Designing a nanobody against a Streptomyces tetratricopeptide repeat protein

Target sequence, possibly a single domain of the protein: MFGASAVETLESCAGLSPVLAWVLDRKDEAVALVGRAVEGRTALLGPTHPSTLIARTYLLEFTAGPGTHPDAGAALVADCRGEVGPGHPITLDAELNHGFALVTAGRQPRALPLVRNVVSGSEHTYGIEHPKTLAARSLLSRVLGELGRFQEAAEQAELVADARTRVLGAGHPWTQWSLDRLAERQRDVDGGRNTGAEVQGETP

Starting nanobody: DVQLVESGGGLVQPGGSLRLSCAASESIFRKYAMAWYRQGPGEQRELVAVIFKSGNATYADSVKGRFTISRDNAKNMVYLLMSNLRPEDTAVYYCNRLRGSPWGQGTQVTVSS

Here is the predicted structure of the unmutated complex.
Amino acid sequence: MFGASAVETLESCAGLSPVLAWVLDRKDEAVALVGRAVEGRTALLGPTHPSTLIARTYLLEFTAGPGTHPDAGAALVADCRGEVGPGHPITLDAELNHGFALVTAGRQPRALPLVRNVVSGSEHTYGIEHPKTLAARSLLSRVLGELGRFQEAAEQAELVADARTRVLGAGHPWTQWSLDRLAERQRDVDGGRNTGAEVQGETP
Amino acid sequence: DVQLVESGGGLVQPGGSLRLSCAASESIFRKYAMAWYRQGPGEQRELVAVIFKSGNATYADSVKGRFTISRDNAKNMVYLLMSNLRPEDTAVYYCNRLRGSPWGQGTQVTVSS
């Protein structure tokens, strides 16, 4: 039972949604919860209030998938840039989630410049070993790999695995996940000498 | 042209030390994080240690503190220094790039009295 103001109640609801989605694997509940927060915060505070932008960013994260419209995050990113500016944590989060949405919609060429900018902005704002910077770099690795730029993808994946080993240790699940991604990227480099990769990857 | 050759295995007493060597081709060595794997009798091949191009390393829990992976960029060599060996370290040891295929013949390490 929340005894706080409507704004505090809506912020609490949005804050719970990542726990529901990723820790408790209750994604449908997370979508419903954050959807209500977006609606309530839009009505109370407006669509571009920072608290509303945060909720909209979570909604994009939880709803991105193969059927997601490629421009689903475009308005959100524009609103974040206009309201809090480029390089702001809210903007970087929205841009990362938009980049992920573009990737899942099969628009890797459009995702690439966006994700490169998120990596650069995150390095400046958070530092090179910060979890948010490493998450962005991991998405960059995926985008490069899906574009057939296998050596570049492997180099990004190695930077992530190396950094997570130093920061989180070898046993941490994110470190192990990153080693698996690095292994996949390195297999792509090997397989890139096959017919398809020769057409794309070996011509300068 | 596959250029991964493991050597340095042998019979050793418990508590002993052994250094494995892996000669890697320049093209593989420069492109990839390198790793040692091992396969005990009737077991699946398991990752033992990884060394990144930076020189930073990670280890399986079962060998942490006892094994050291290293690389010599000038010689295109990867090493695994094994200390305080135990009977459960008995395995064929393989060098490869991380997740690599195909595998070499490996080098046998046997720890027994």

The site is mostly helical, running along target residues Q151 to T165 and L179 to D190, with A170 in a loop. Acidic E155, E158, D162 and D190 lie among nonpolar residues such as A154, A161, L179, L182 and A183, with polar Q186 and basic R187 nearby. Each chain is numbered sequentially, without an antibody numbering scheme, and every change is made in the nanobody. Nothing here has been measured: all structures and effects on binding are a model's predictions.

1. What happens when A33L in CDR1 is combined with R99H in CDR3? The mutant underperforms the starting design in silico. In that design, A33 makes a backbone hydrogen bond to target Q186, while R99 rests on target A183, near the like charge of R187. The mutant has no reliable modelled position on the target, so its contacts cannot show which change is responsible. The starting design remains the current lead.

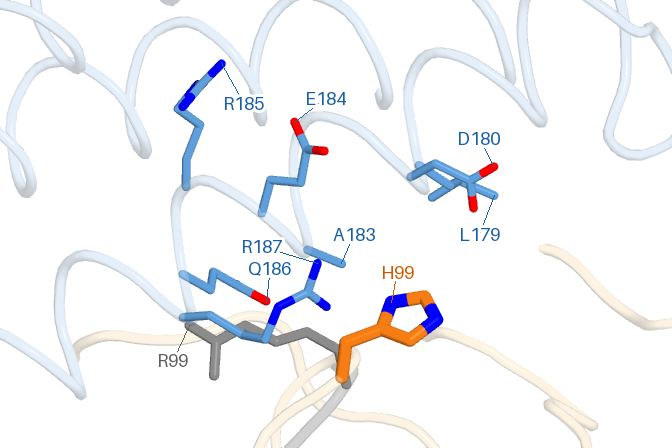
R99H near target A183 and R187, with the old side chain in gray, the new one in orange and target residues in blue. Here and below, any dashes link polar atoms that lie close in one sampled model; some don't hold up in repeat predictions, and the text doesn't count them.

2. What does A57G do in CDR2? It is predicted to stabilize the complex. Alanine and glycine both only graze target T165, so the contacts do not explain the gain. Glycine allows backbone angles that alanine disfavors and might let the loop settle more comfortably. This mutant becomes the current lead.

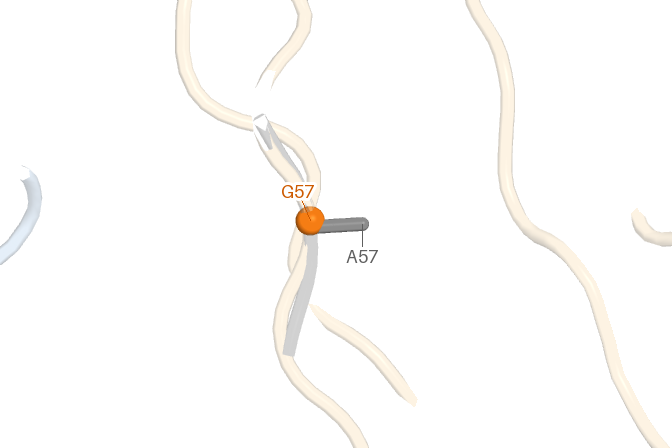
A57G, with no target residue close enough to be drawn.

3. How does Y32L in CDR1 compare with the current lead? It performs better in silico and is carried forward. The tyrosine packs against target Q186 and V189 and hydrogen-bonds to D190. Leucine keeps Q186 but otherwise lies against target Q151, A154 and E155. Elsewhere in the nanobody, R30 picks up target V189 and a backbone hydrogen bond to Q151, which K31 releases. A33 gains a backbone bond to target E158, while K53 stops packing there. The smaller, nonpolar side chain seems to let CDR1 reseat itself, outweighing the tyrosine's lost bond.

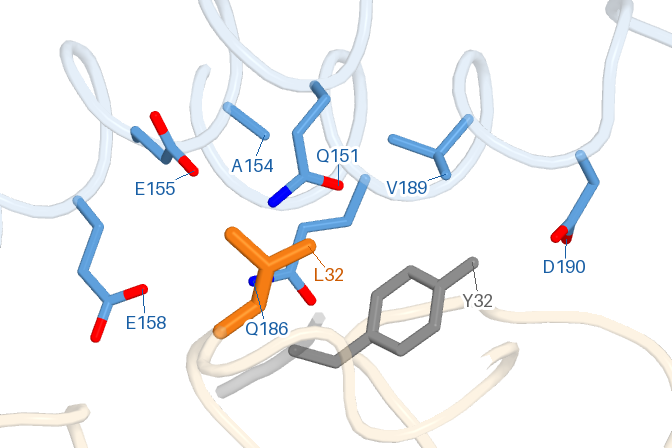
Y32L among target Q151, A154, E155, Q186, V189 and D190.

4. What comes of pairing R30M in CDR1 with F52L in CDR2? The pair is expected to hurt badly and is dropped. In the current lead, R30 engages target Q151 and V189, and the F52 ring lies across target E158, A161, D162, T165, L179 and L182. The changes remove a positive charge and a broad aromatic face together, and the model cannot place the mutant with confidence. Either loss could matter.

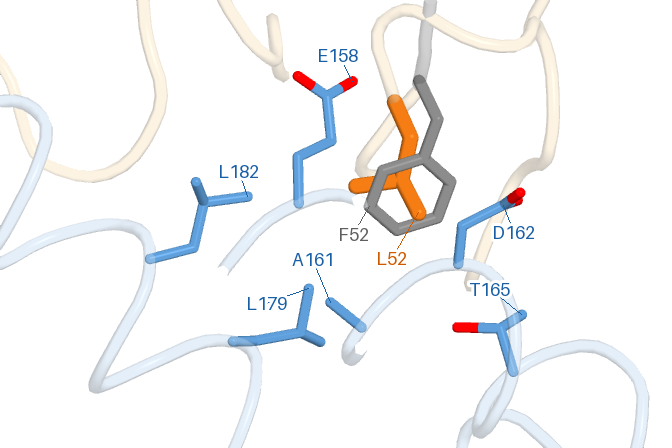
F52L beside target E158, A161, D162, T165, L179 and L182.

5. How does N56A in CDR2 fare? It is predicted to destabilize the complex strongly, so the current lead stands. The asparagine hydrogen-bonds to target D162, which alanine merely brushes. Nanobody L32 also loses target Q151 and F52 loses target L182, although R99 gains a salt bridge to target D180. Because packing changes well beyond the altered residue, the missing hydrogen bond need not be the whole explanation.

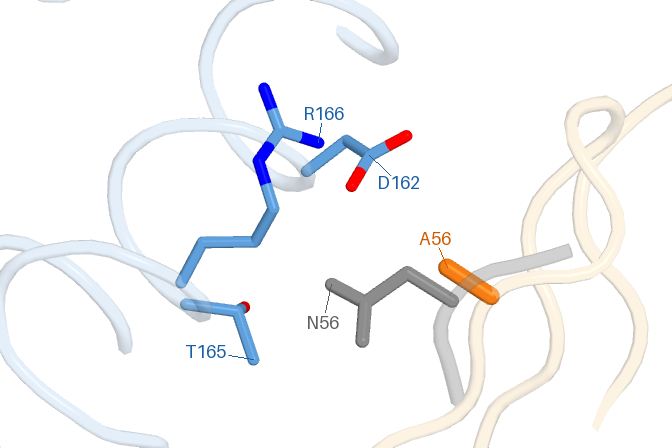
N56A near target D162, T165 and R166.

6. What if L32Y is made alongside N56G? This mutant falls far behind the current lead in silico and is set aside. It gives up the leucine that fits against target Q151, A154, E155 and Q186, along with the amide that bonds to target D162. No dependable bound arrangement emerges. Tyrosine is the less favored residue at position 32 in mutant 3, so its return plausibly contributes, but the glycine's effect cannot be separated.

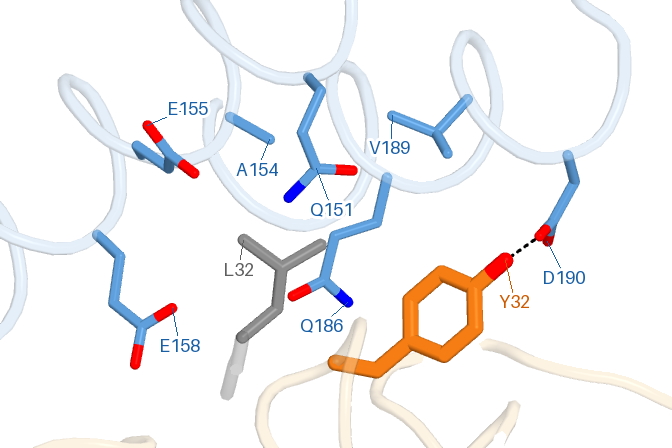
L32Y among target Q151, A154, E155, Q186, V189 and D190.

7. What is the effect of R99Q alone? Predicted binding is about unchanged, and the current lead keeps its arginine. Glutamine still packs on target A183 and replaces the like-charge encounter with target R187 with a hydrogen bond. That looks favorable locally, but nanobody L32 loses contact with target Q151. The effects may cancel, or the repulsion may cost little to begin with.

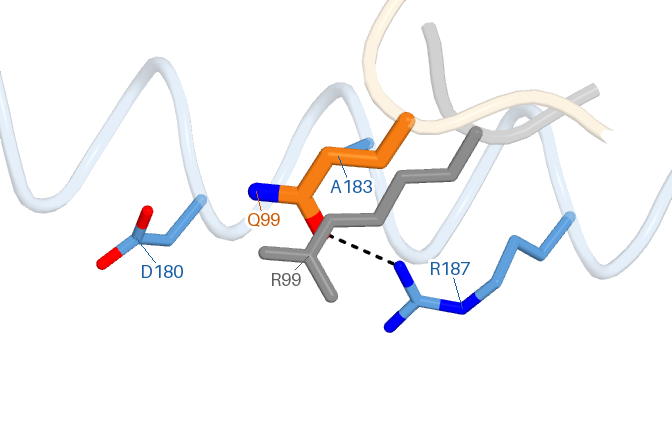
R99Q near target D180, A183 and R187.

8. How do S54K in CDR2 and S101D in CDR3 perform together? They underperform by a wide margin in silico, and neither is kept. Both serines hydrogen-bond to target aspartates, S54 to D162 and S101, through its backbone, to D190. The lysine only skims target E158 and L159, and the new aspartate makes no lasting contact, perhaps repelled by target D190. The nanobody shifts: its T58 meets target T165, but R30 loses target Q151 and V189, and L32 also loses Q151. An acidic neighborhood does not guarantee an added lysine a salt bridge.

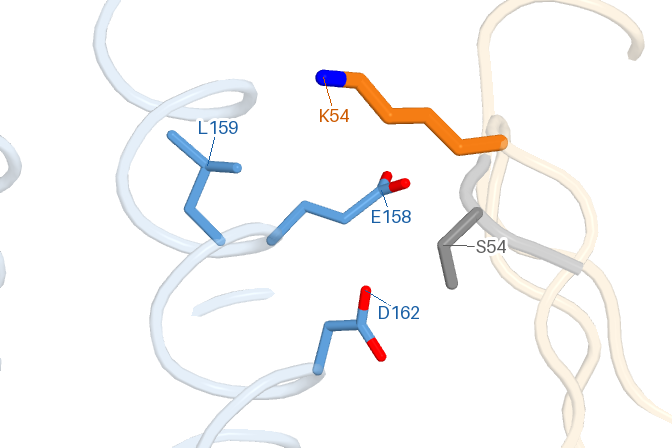
S54K beside target E158, L159 and D162.

9. What about R99N with S101I, both in CDR3? Together they are expected to help, and the mutant becomes the current lead. Asparagine removes the positive charge near target R187, though it only lightly touches that residue, A183 and D190. Isoleucine keeps the backbone hydrogen bond to target D190 and adds packing against it. Nanobody L98 gains packing on target Q186, while L32 loses target Q151. Since removing the charge makes little difference in mutant 7, the added packing is a plausible source of the gain, but neither change is tested alone.

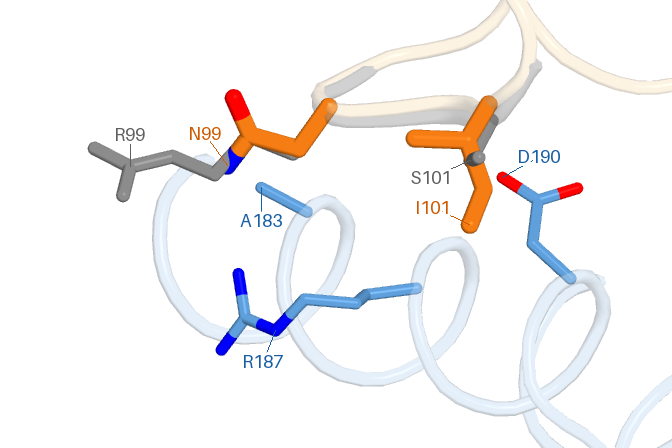
R99N and S101I near target A183, R187 and D190.

10. Where do R97F and N99I take CDR3? The model predicts a large destabilization, and the current lead is unchanged. R97 packs on target Q186 and forms a salt bridge with D190, whereas N99 sits loosely by target A183, R187 and D190. Both replacements are nonpolar, and the mutant finds no convincing placement. Phenylalanine cannot supply the salt bridge, a likely cost, though the isoleucine may contribute too.

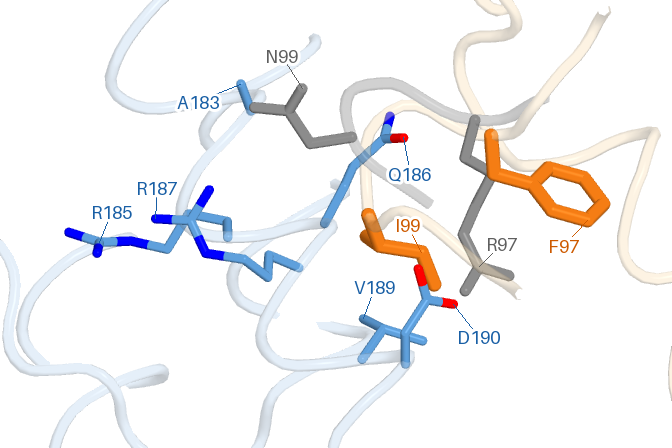
R97F and N99I, laid onto the earlier design's pose, near target A183, Q186, R187 and D190.

11. What does A33Y do by itself? It is expected to hurt severely, so alanine stays. The backbone of A33 hydrogen-bonds to both target E158 and Q186, and with tyrosine the model no longer settles on a trustworthy complex. A backbone this close to the target probably leaves little room for a large side chain. That reading also fits the poorer result of mutant 1, which carries leucine here.

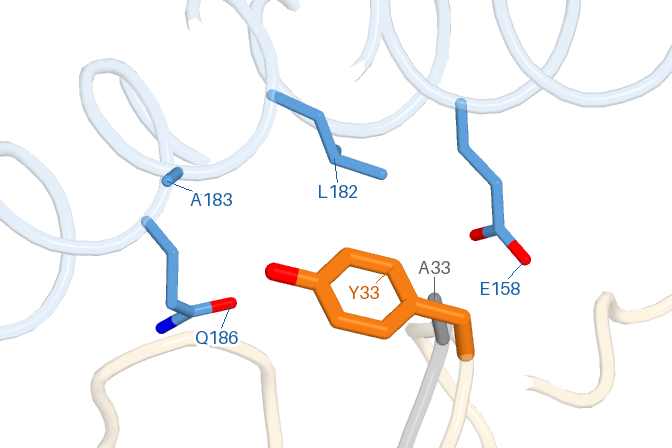
A33Y beside target E158, L182, A183 and Q186.

12. How does the combination of S54L and N99S turn out? It underperforms the current lead in silico and is not kept. Leucine cannot make the serine's hydrogen bond to target D162 and hardly reaches that residue. S99 engages more than the asparagine does, packing on target Q186 and R187 and hydrogen-bonding to Q186, through its backbone, and to D190. However, nanobody I101 loses its backbone bond to target D190, and L32 loses target A154. The local gains apparently fail to cover the losses.

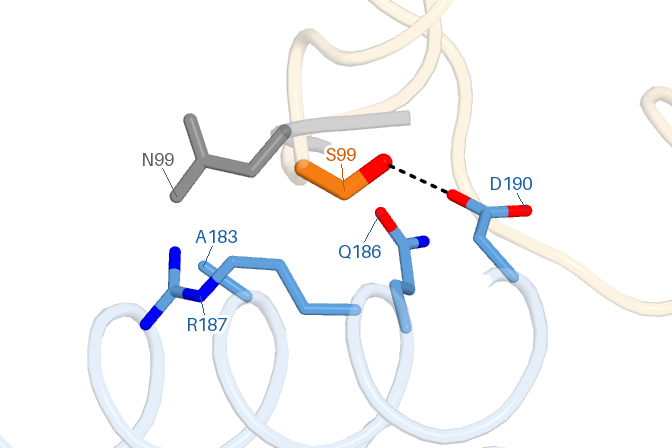
N99S near target A183, Q186, R187 and D190.

13. What follows from L98H and G100N in CDR3? The pair is predicted to destabilize the complex greatly and is discarded. L98 packs against target L182, A183 and Q186, with a backbone hydrogen bond to Q186. Histidine keeps A183 and a hydrogen bond to Q186 but leaves L182. N100 packs on target R187 and D190, where glycine scarcely touches D190, yet nanobody I101 loses its backbone bond to D190 and L32 loses target Q186. Poorer nonpolar cover at 98, a less flexible backbone at 100, or both could be responsible.

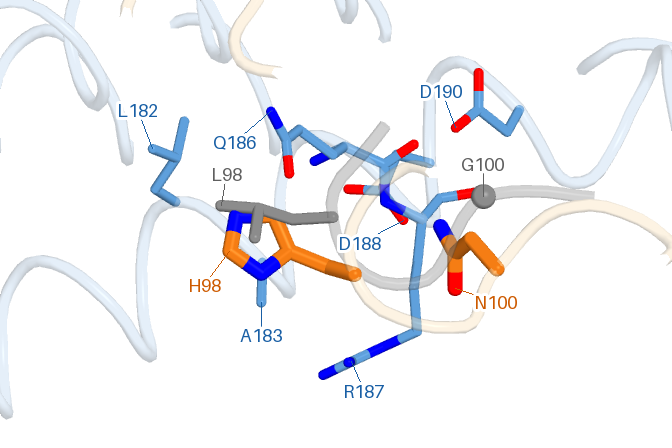
L98H and G100N near target L182, A183, Q186, R187 and D190.

14. What happens with F52L on its own? It performs far worse in silico, and phenylalanine is retained. Leucine still packs on target E158 and D162 but misses A161, T165, L179 and L182. Nanobody T58 gains target L179 and N99 bonds to the backbone of target A183, but L32, A33 and L98 lose contacts with target A154, E158 and Q186, respectively. Being hydrophobic is apparently not enough here: the ring's breadth seems to matter. This change could also account for much of the result in mutant 4.

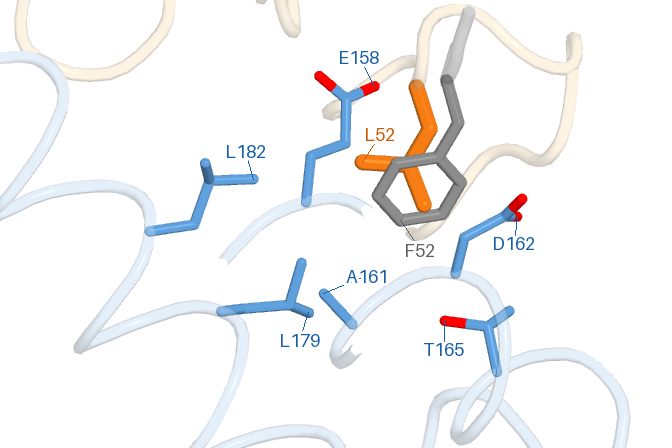
F52L against target E158, A161, D162, T165, L179 and L182.

15. What is the result of L32I with S54H? A steep loss of binding is predicted, so the current lead holds. L32 packs on target A154, E155 and Q186, and S54 hydrogen-bonds to target D162. Isoleucine branches closer to the backbone than leucine, and histidine is much bulkier than serine, so either might fit poorly. The mutant's placement is too uncertain to tell.

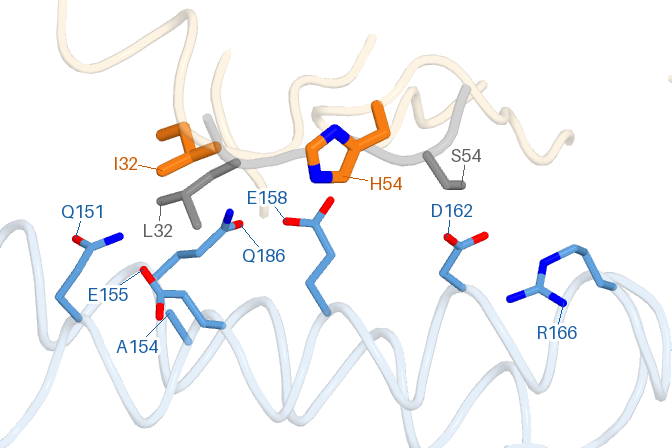
L32I and S54H near target A154, E155, D162 and Q186.

16. How does N56G fare when paired with L98Y? This mutant outperforms the current lead in silico and replaces it. Glycine gives up the hydrogen bond to target D162. Tyrosine keeps the packing on target L182 and A183 but drops leucine's contacts with Q186. Meanwhile, nanobody R97 gains a hydrogen bond to the backbone of target Q186, R30 gains one to target Q151, and L32 packs on Q151 again. Neither change can be credited alone, but the bond from N56 is dispensable in this setting. Glycine may allow a loop shape that the alanine of mutant 5 does not, or the tyrosine may compensate.

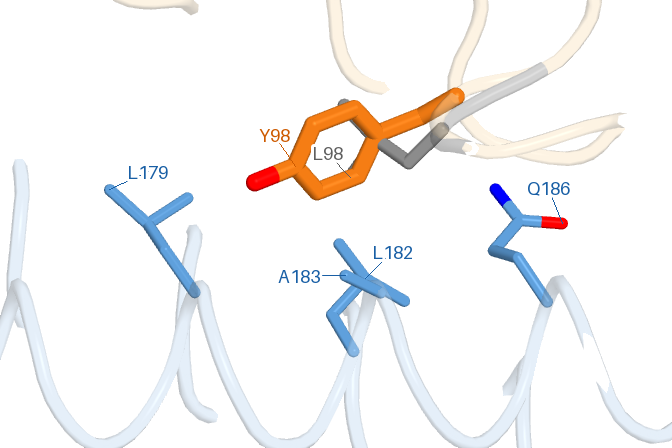
L98Y beside target L179, L182, A183 and Q186.

The best design overall is mutant 16, carrying Y32L, N56G, A57G, L98Y, R99N and S101I. It far outperforms the starting nanobody in silico, and its interface is modelled with confidence.

Final sequence: DVQLVESGGGLVQPGGSLRLSCAASESIFRKLAMAWYRQGPGEQRELVAVIFKSGGGTYADSVKGRFTISRDNAKNMVYLLMSNLRPEDTAVYYCNRYNGIPWGQGTQVTVSS

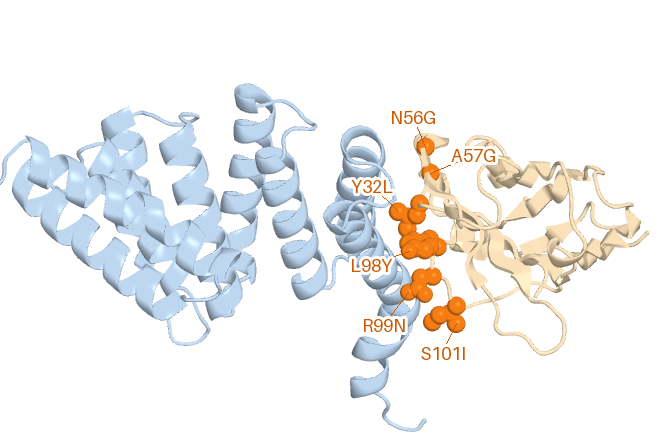
The whole final complex, with the target in pale blue, the nanobody in pale orange and side chains that differ from the start as orange spheres.

So what does this target want from a binder? The predictions favor a broad aromatic ring at nanobody position 52, covering the patch around target A161, L179 and L182. In CDR1 they favor leucine at 32, against target Q151, A154, E155 and Q186, and a small residue at 33, whose backbone bonds to target E158 and Q186. In CDR2, glycine is preferred to alanine at 57.

Support for the other positions comes from combined changes and is less certain. The favored design keeps R30 by target Q151 and V189, a small hydrogen-bonding serine at 54 for target D162, and a positive R97 for target D190. It has glycine at 56 and covers target L182 and A183 with tyrosine at 98. Neutral, polar N99 bonds to target A183 and R187 in the final model, and nonpolar I101 packs on target R187 and D190.

The predictions argue most directly against shrinking F52 to leucine, putting a large side chain at 33 and placing alanine at 56. More tentatively, they discourage bulk at 54, loss of the charge at 97 and an acid at 101. They also favor judging each change across the whole interface, since a new contact in one loop often comes with a loss in another.